# Shaping a minibinder against a Bacillales DUF3231 protein

The target was a DUF3231 domain-containing protein from Bacillales, and the sequence used may represent just one domain of it. The binding site lay almost entirely on helices and mixed hydrophobic surface with charged side chains.

Target sequence: MPNAFQAVINYIKSTSIEDDPKQNPHIGEAMGCWLYYTSIAEEIPAIETCLNTTTDKELLDLLTESKRLAEHQKRTLENFMINEGIPLSNTAQSKPNSDPNNIPLGVKSTNDEIANLISIKIASNIMMCSTNMTQSIRNDIGLMWARFYAEKMIFSMNLKNTMHKRGWLKIPPYFHPPGAPRP

The binder was a 67-residue minibinder with three helices, starting from this sequence: SNSLLDFFLGGDDDDEDVFQDGIDALSVLGRALLRTLYPDASDEEIAKLVNEFVAEAVRRYKEEKAQ

Here is the predicted structure of the unmutated complex.
Amino acid sequence: MPNAFQAVINYIKSTSIEDDPKQNPHIGEAMGCWLYYTSIAEEIPAIETCLNTTTDKELLDLLTESKRLAEHQKRTLENFMINEGIPLSNTAQSKPNSDPNNIPLGVKSTNDEIANLISIKIASNIMMCSTNMTQSIRNDIGLMWARFYAEKMIFSMNLKNTMHKRGWLKIPPYFHPPGAPRP
Amino acid sequence: SNSLLDFFLGGDDDDEDVFQDGIDALSVLGRALLRTLYPDASDEEIAKLVNEFVAEAVRRYKEEKAQ
């Protein structure tokens, strides 16, 4: 009788398109790699700017984790693109460390602004992973996007929990249907 | 045949944060798939199945690396 591991493996195999011999990536798969690589390569220095801006410990921890995750995904994707012959985009340079207490007024982002900026970038990463996963024909490409998706989703949940606790989460007004009691 | 293990548990062997990322990702995706396969299972039953799935995946990955 199949255990949980075998049940999951059988399901993945039953829904996969198998290339044998392995084909080159199709134009959508290659473009998806290029777009995500470019996005995450530009995301890293944006996170570094945020690390140079805030002194809030919880936000520093989230930014440090976001950078670590982005760097790992970038390295993984870069190696894949090189092996497949997909061109790499030019990327921004790393930001030097700076004193967060020496930022001119009007340029210094608040903790609330930083948290919401990161939240938007993570949402974009998740949407790109989902798009890239659904258009994948090669199973190895689809699984790579599935991992990247899960990693970003887990981070987004941790980010949202902290944003809610700290009052940085933007919550729309609750829906009140006609005739419902007012709070 | 090792695609799931390679993509979720593979990576920089010296980076325990990367390995833990893979465990967490595998847990999330495993939960979604197991809920689909066993739609009548309770949340507690699904949690048990996810733990079994992840434990077996890690066990198999470590055996592969030991060879």

The structures and outcomes described here were all computed, so they are best read as plausible estimates and not as measurements.

One side of the site was the target's N-terminal helix, where A4, F5, A7, V8, I9, Y11 and I12 offered a largely nonpolar surface. Another ran along target D140 to I154, with R147 in the middle, and target E65, R68 and H72 added a polar edge. Each variant was made from, and compared with, the working design, meaning the best design up to that point.

## Hydrophobic contacts across the three helices

The first variant combined F7Q/V28A/R60E, and computed binding went down. Binder F7, in helix 1, had rested against target D140, L143 and M144. Binder V28, in helix 2, had met target M153 and I154, and binder R60, in helix 3, had lain against target F5. The variant had no reliable bound structure. Lost hydrophobic surface at positions 7 and 28 was a plausible cause, although the three effects could not be separated.

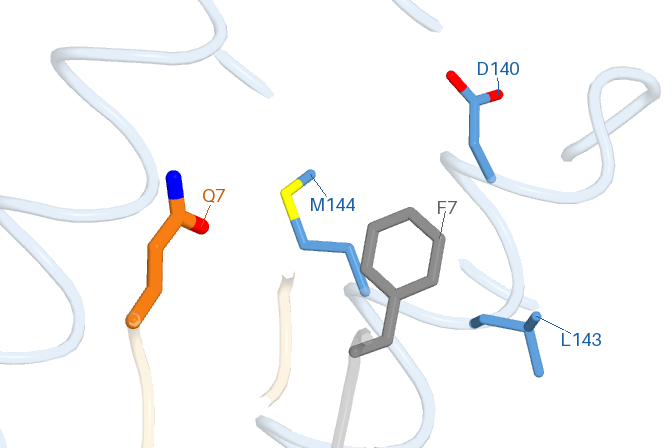
F7Q is overlaid on the earlier pose, with the old side chain in gray, the new one in orange and target D140, L143 and M144 in blue. These views use one predicted model apiece and draw its polar contacts as dashes; a bond that most other predictions lack is treated as absent in the text.

L37I/E56R/A57K also underperformed in silico. Binder L37, in helix 2, had touched target A7 and Y11, while binder E56 and A57, in helix 3, both met target F5. No dependable pose emerged after the edits. Two long, positive side chains near binder R60 may have crowded that patch or repelled each other, and the reshaped residue 37 may also have contributed.

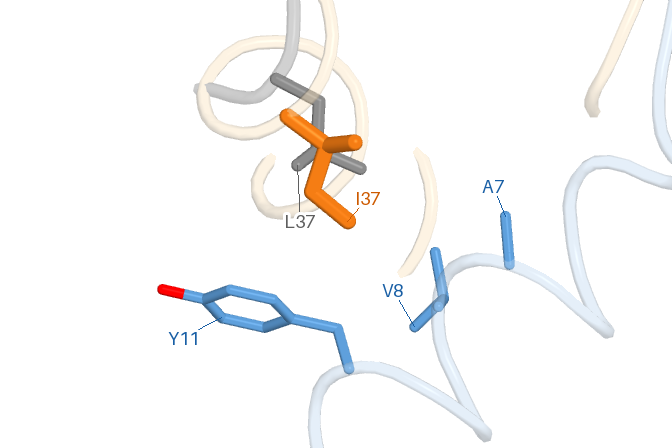
L37I is shown beside target A7, V8 and Y11.

With the single edit F8W, predicted affinity decreased sharply. Binder F8, in helix 1, had nestled against target A146 and R147 and made a backbone hydrogen bond to R147. The tryptophan variant could not be placed with any certainty. Since tryptophan is also aromatic, the likely trouble was the size or shape of its double ring.

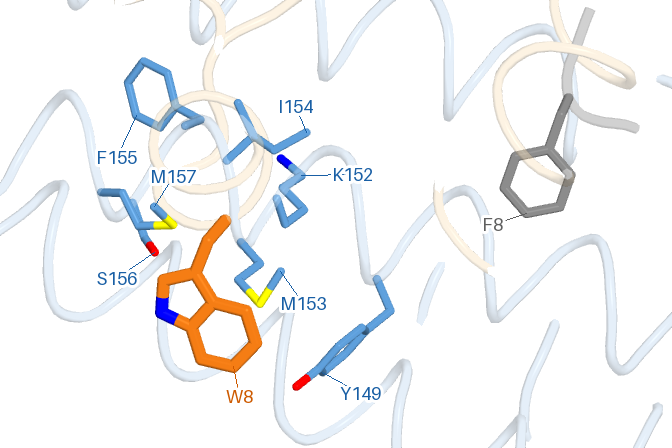
F8W is superimposed on the earlier pose, with target residues including Y149, M153, I154 and M157.

Next came L4P/F7D/R60L, and the modelled interface deteriorated severely. Binder L4 had contacted target I9 and I12, while binder F7 sat by target D140, L143 and M144, and binder R60 by target F5. The new contacts were too uncertain to read, but chemistry suggested two problems. Proline can disrupt helix 1, and aspartate at position 7 would bring a negative charge next to an acidic residue and two hydrophobic ones.

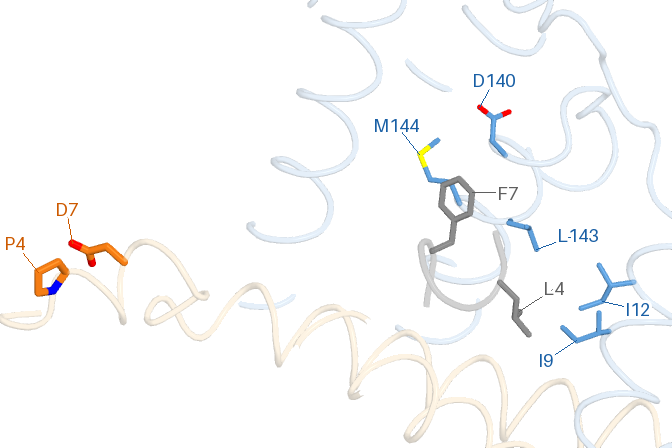
F7D and L4P are laid over the earlier pose near target I9, I12, D140, L143 and M144.

E56M alone sent computed binding down steeply. Binder E56 had leaned on target F5 from helix 3, and with methionine there the binder found no well-defined position. The contacts did not explain this, since methionine usually suits an aromatic neighbour.

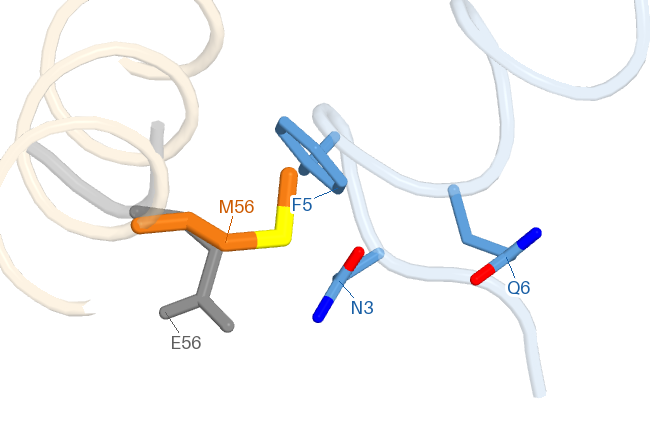
E56M appears on the earlier pose alongside target N3, F5 and Q6.

Back in helix 1, F8I lowered predicted affinity. No trustworthy structure showed whether isoleucine could keep the ring's contacts with target A146 and R147. Isoleucine is hydrophobic but lacks a flat face to lay along an arginine. Together with F8W, this suggested that position 8 depended on phenylalanine's particular shape, with the smaller replacement costing less than the larger one.

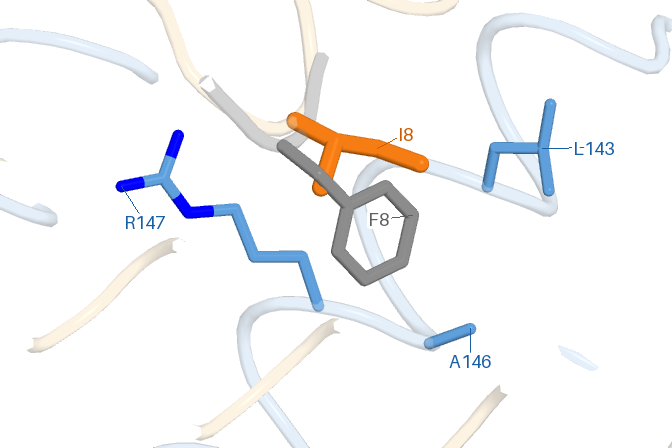
F8I is shown with target L143, A146 and R147.

## Helix 2 and the target's N-terminal helix

The modelled interface deteriorated with L34D. Binder L34 had covered target A4 and V8, and the variant gave no convincing bound arrangement. Neither of those target side chains can hydrogen-bond to a carboxylate, so aspartate would probably have given up water without gaining a partner.

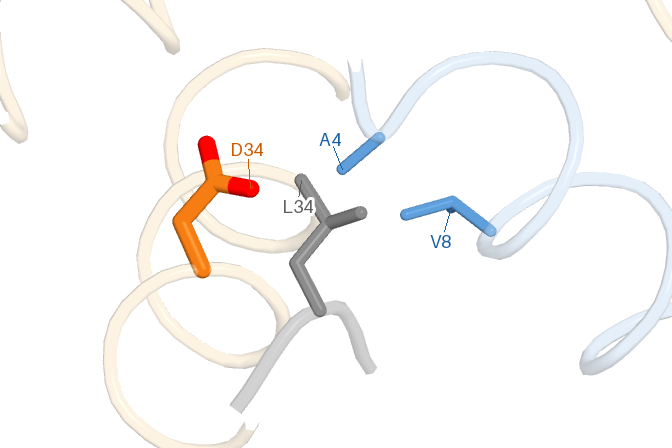
L34D is shown facing target A4 and V8.

One position earlier, L33I outperformed the working design in silico. Leucine had contacted target Y11 and I12, and isoleucine kept both while also reaching target V8. Elsewhere, binder A25 gained contact with target R147, and binder L5 lost its contact with target F5. Isoleucine branches closer to the backbone, which may have fitted this nonpolar surface more closely. L33I was carried forward into the working design.

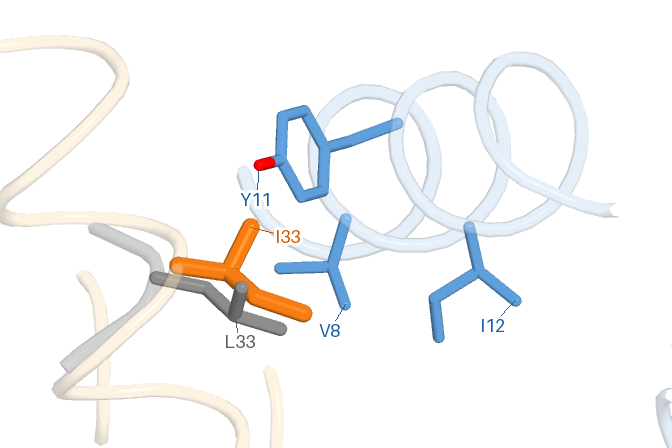
L33I is shown among target V8, Y11 and I12.

## The aromatic contacts and the rim around them

F8Q/F53E/R60H brought a large decrease in predicted affinity. In the working design, binder F8 lay against target L143, A146 and R147. In helix 3, binder F53 covered target A4, F5 and V8, and binder R60 also met F5. The variant's placement was unresolved. Trading two aromatic rings for polar side chains probably weakened both sides of the interface, though no single edit could be blamed.

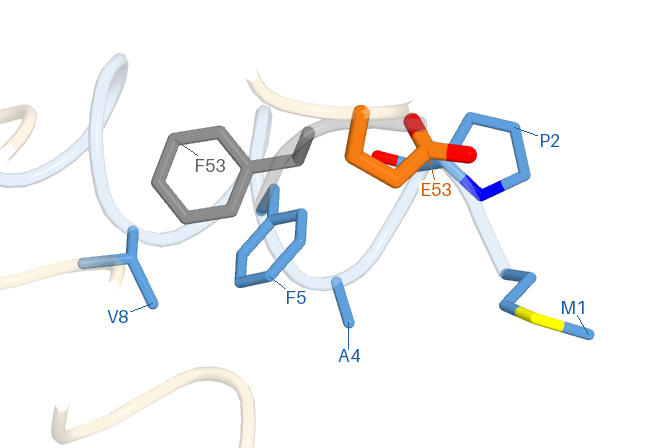
F53E is shown with target M1, P2, A4, F5 and V8.

With S3L/L34M/E52L, computed binding stayed about level. Binder S3 had only grazed target L143, whereas leucine there reached target N139 and D140. Binder residue 34 shifted from target V8 to A4, and residue 52 went from brushing target A4 to resting on M1. Meanwhile, binder L4 lost target I12 and binder L49 lost target A4. Gains and losses may have cancelled, and the edits were not kept.

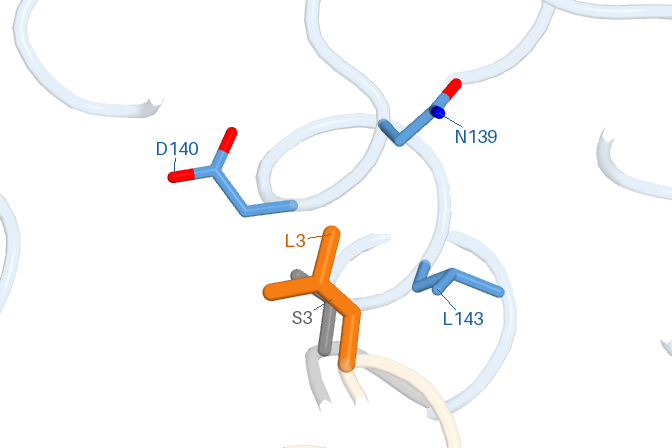
S3L is shown next to target N139, D140 and L143.

S1A left predicted affinity essentially unchanged. The serine, at the binder's N-terminal tip, had only skimmed target I9 and K13, and alanine made no consistent contact. The position seemed too peripheral for this small change to matter, and the working design kept its serine.

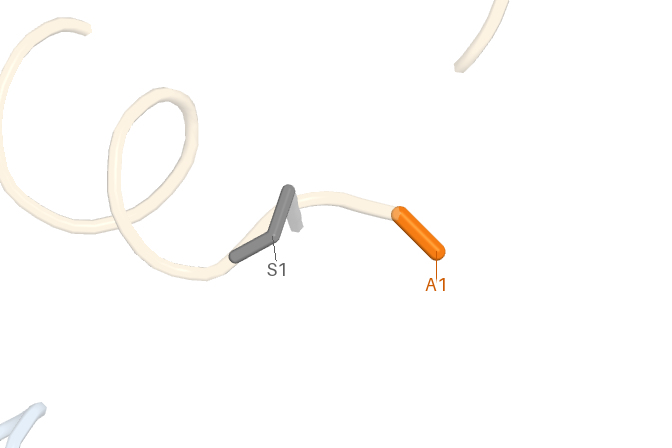
S1A is shown with the old binder laid onto the new pose and no target residue near enough to draw.

The combination G10L/L49Y/E52H underperformed by a wide margin in silico. Binder G10, in the loop after helix 1, had lightly touched target R147. In helix 3, binder L49 sat against target A4, with binder E52 at the fringe of that contact. The variant had no reliable pose. The loop may have needed glycine's flexibility, or tyrosine may have been too bulky at position 49.

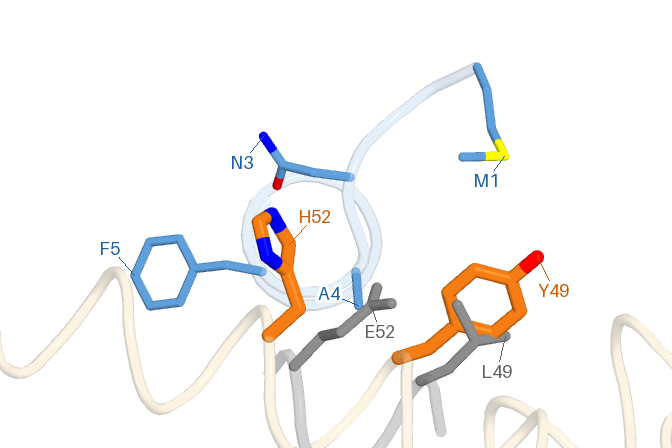
L49Y and E52H are overlaid on the earlier pose by target M1, N3, A4 and F5.

## Around target R147 and the polar edge

After L9R/G22D/E52Q, computed binding fell a long way. All three original residues had made only glancing contacts: binder L9 with target R147, binder G22 with target R147 and E151, and binder E52 with target A4. No clear complex was predicted. In the old arrangement, the new arginine would have approached target R147 and the new aspartate target E151, so repulsion between like charges was one possible cause.

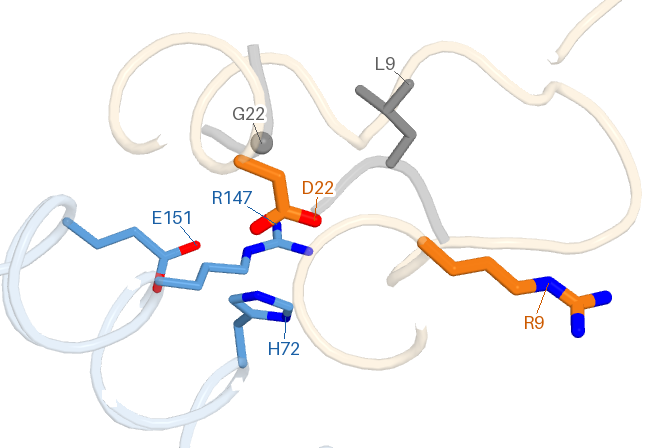
L9R and G22D are superimposed on the earlier pose with target H72, R147 and E151.

F8R/L9E/F53Y made the modelled interface deteriorate markedly. The edits altered the binder's F8 contact with target L143, A146 and R147, its neighbour L9, and its F53 contact with target A4, F5 and V8. What replaced these could not be determined. Arginine at position 8 would have faced another arginine, and tyrosine at 53 would have brought a hydroxyl to a nonpolar patch. Either could have contributed.

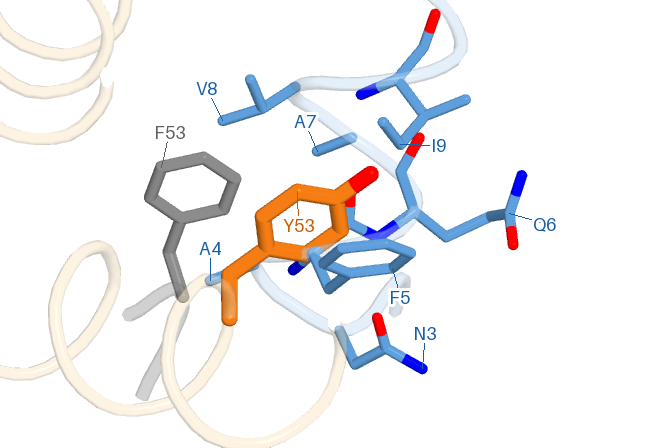
F53Y is placed on the earlier pose beside the target stretch from N3 to I9.

Predicted affinity decreased with V18D/D21E/R60E, even though the new contacts looked reasonable. Binder V18, in helix 2, had touched target H72 and made a backbone hydrogen bond to target R147. Aspartate kept the H72 contact, added a hydrogen bond to it, and exchanged the backbone bond for a salt bridge with R147. Binder E21 retained the salt bridge to target R68 and moved its packing from target E151 to R68, but remained near the target's negative E65 and E151. Binder E60 still met target F5. These contacts did not account for the decline, though adding negative charge to an already acidic binder may have cost more than the new bonds returned.

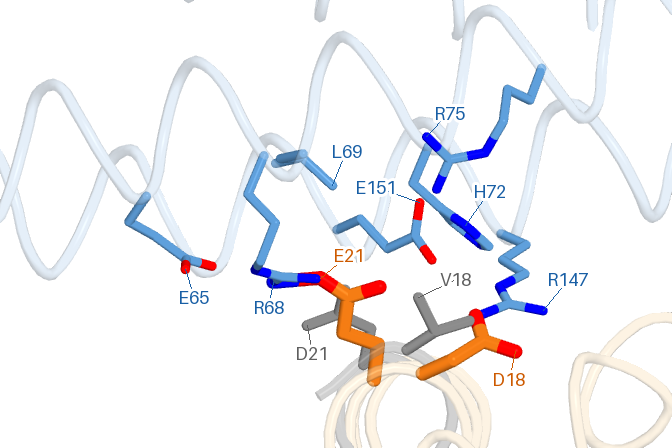
D21E and V18D are shown with target residues including E65, R68, H72, R147 and E151.

With F7V/D24N/L29I, computed binding went up greatly. In the working design, binder F7 had contacted target F80, D140 and M144. Valine instead sat against target L143 and M144 and preserved the backbone hydrogen bond to R147. In helix 2, binder L29 had scarcely reached target I12, whereas isoleucine settled against target A146. Binder residue 24 stayed at the margin of target I154 but lost its negative charge, and binder L5 regained target F5.

A compact hydrophobic residue at position 7 may have let helix 1 seat better, a reading compatible with the earlier losses in variants carrying polar glutamine or aspartate there. The new contact at 29 and the neutral side chain at 24 could have mattered just as much, since no edit was tested alone. All three were carried forward.

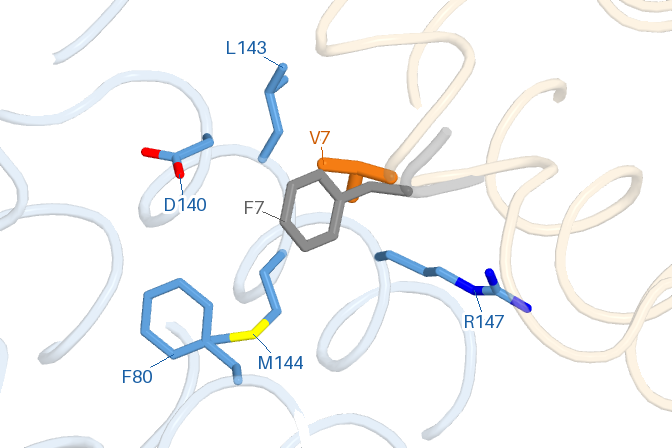
F7V is shown with target F80, D140, L143, M144 and R147.

## What this target wants from a binder

The best design overall carried F7V/D24N/L29I/L33I. It far outperformed the starting design in silico, and its interface was predicted with confidence.

Final sequence: SNSLLDVFLGGDDDDEDVFQDGINALSVIGRAILRTLYPDASDEEIAKLVNEFVAEAVRRYKEEKAQ

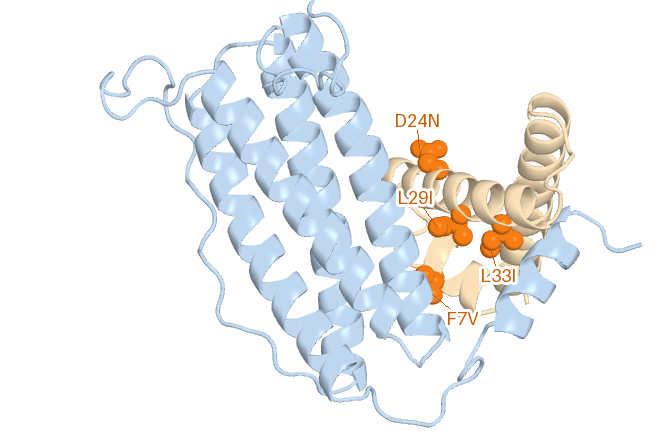
The whole final complex is shown with the target in pale blue, the binder in pale orange and the side chains that differ from the start as orange spheres.

The predictions favored a close hydrophobic fit along the target's N-terminal helix, supplied by binder L4, L5, I33, L34, L37, L49 and F53. Isoleucine was preferred to leucine at 33. Binder E56, A57 and R60 completed the surroundings of target F5, with glutamate strongly preferred to methionine at 56.

Along target L143 to I154, they favored phenylalanine at binder position 8, accompanied in the best design by the compact nonpolar V7, A25, V28 and I29. Target R147 was central, taking backbone hydrogen bonds from binder residues 7, 8 and 18. At the polar edge, the acidic binder D21 paired with target R68.

The predictions argued against replacing binder F8, even with another hydrophobic residue, and against aspartate at 34. Less directly, the combined edits warned against polar residues at 7 and 53, proline in helix 1, bulk at 10 or 49, and new charges around target R147 and E151. Variants with extra rim contacts or an extra salt bridge brought no computed gain, while those that raised predicted affinity both reshaped hydrophobic side chains already facing the target.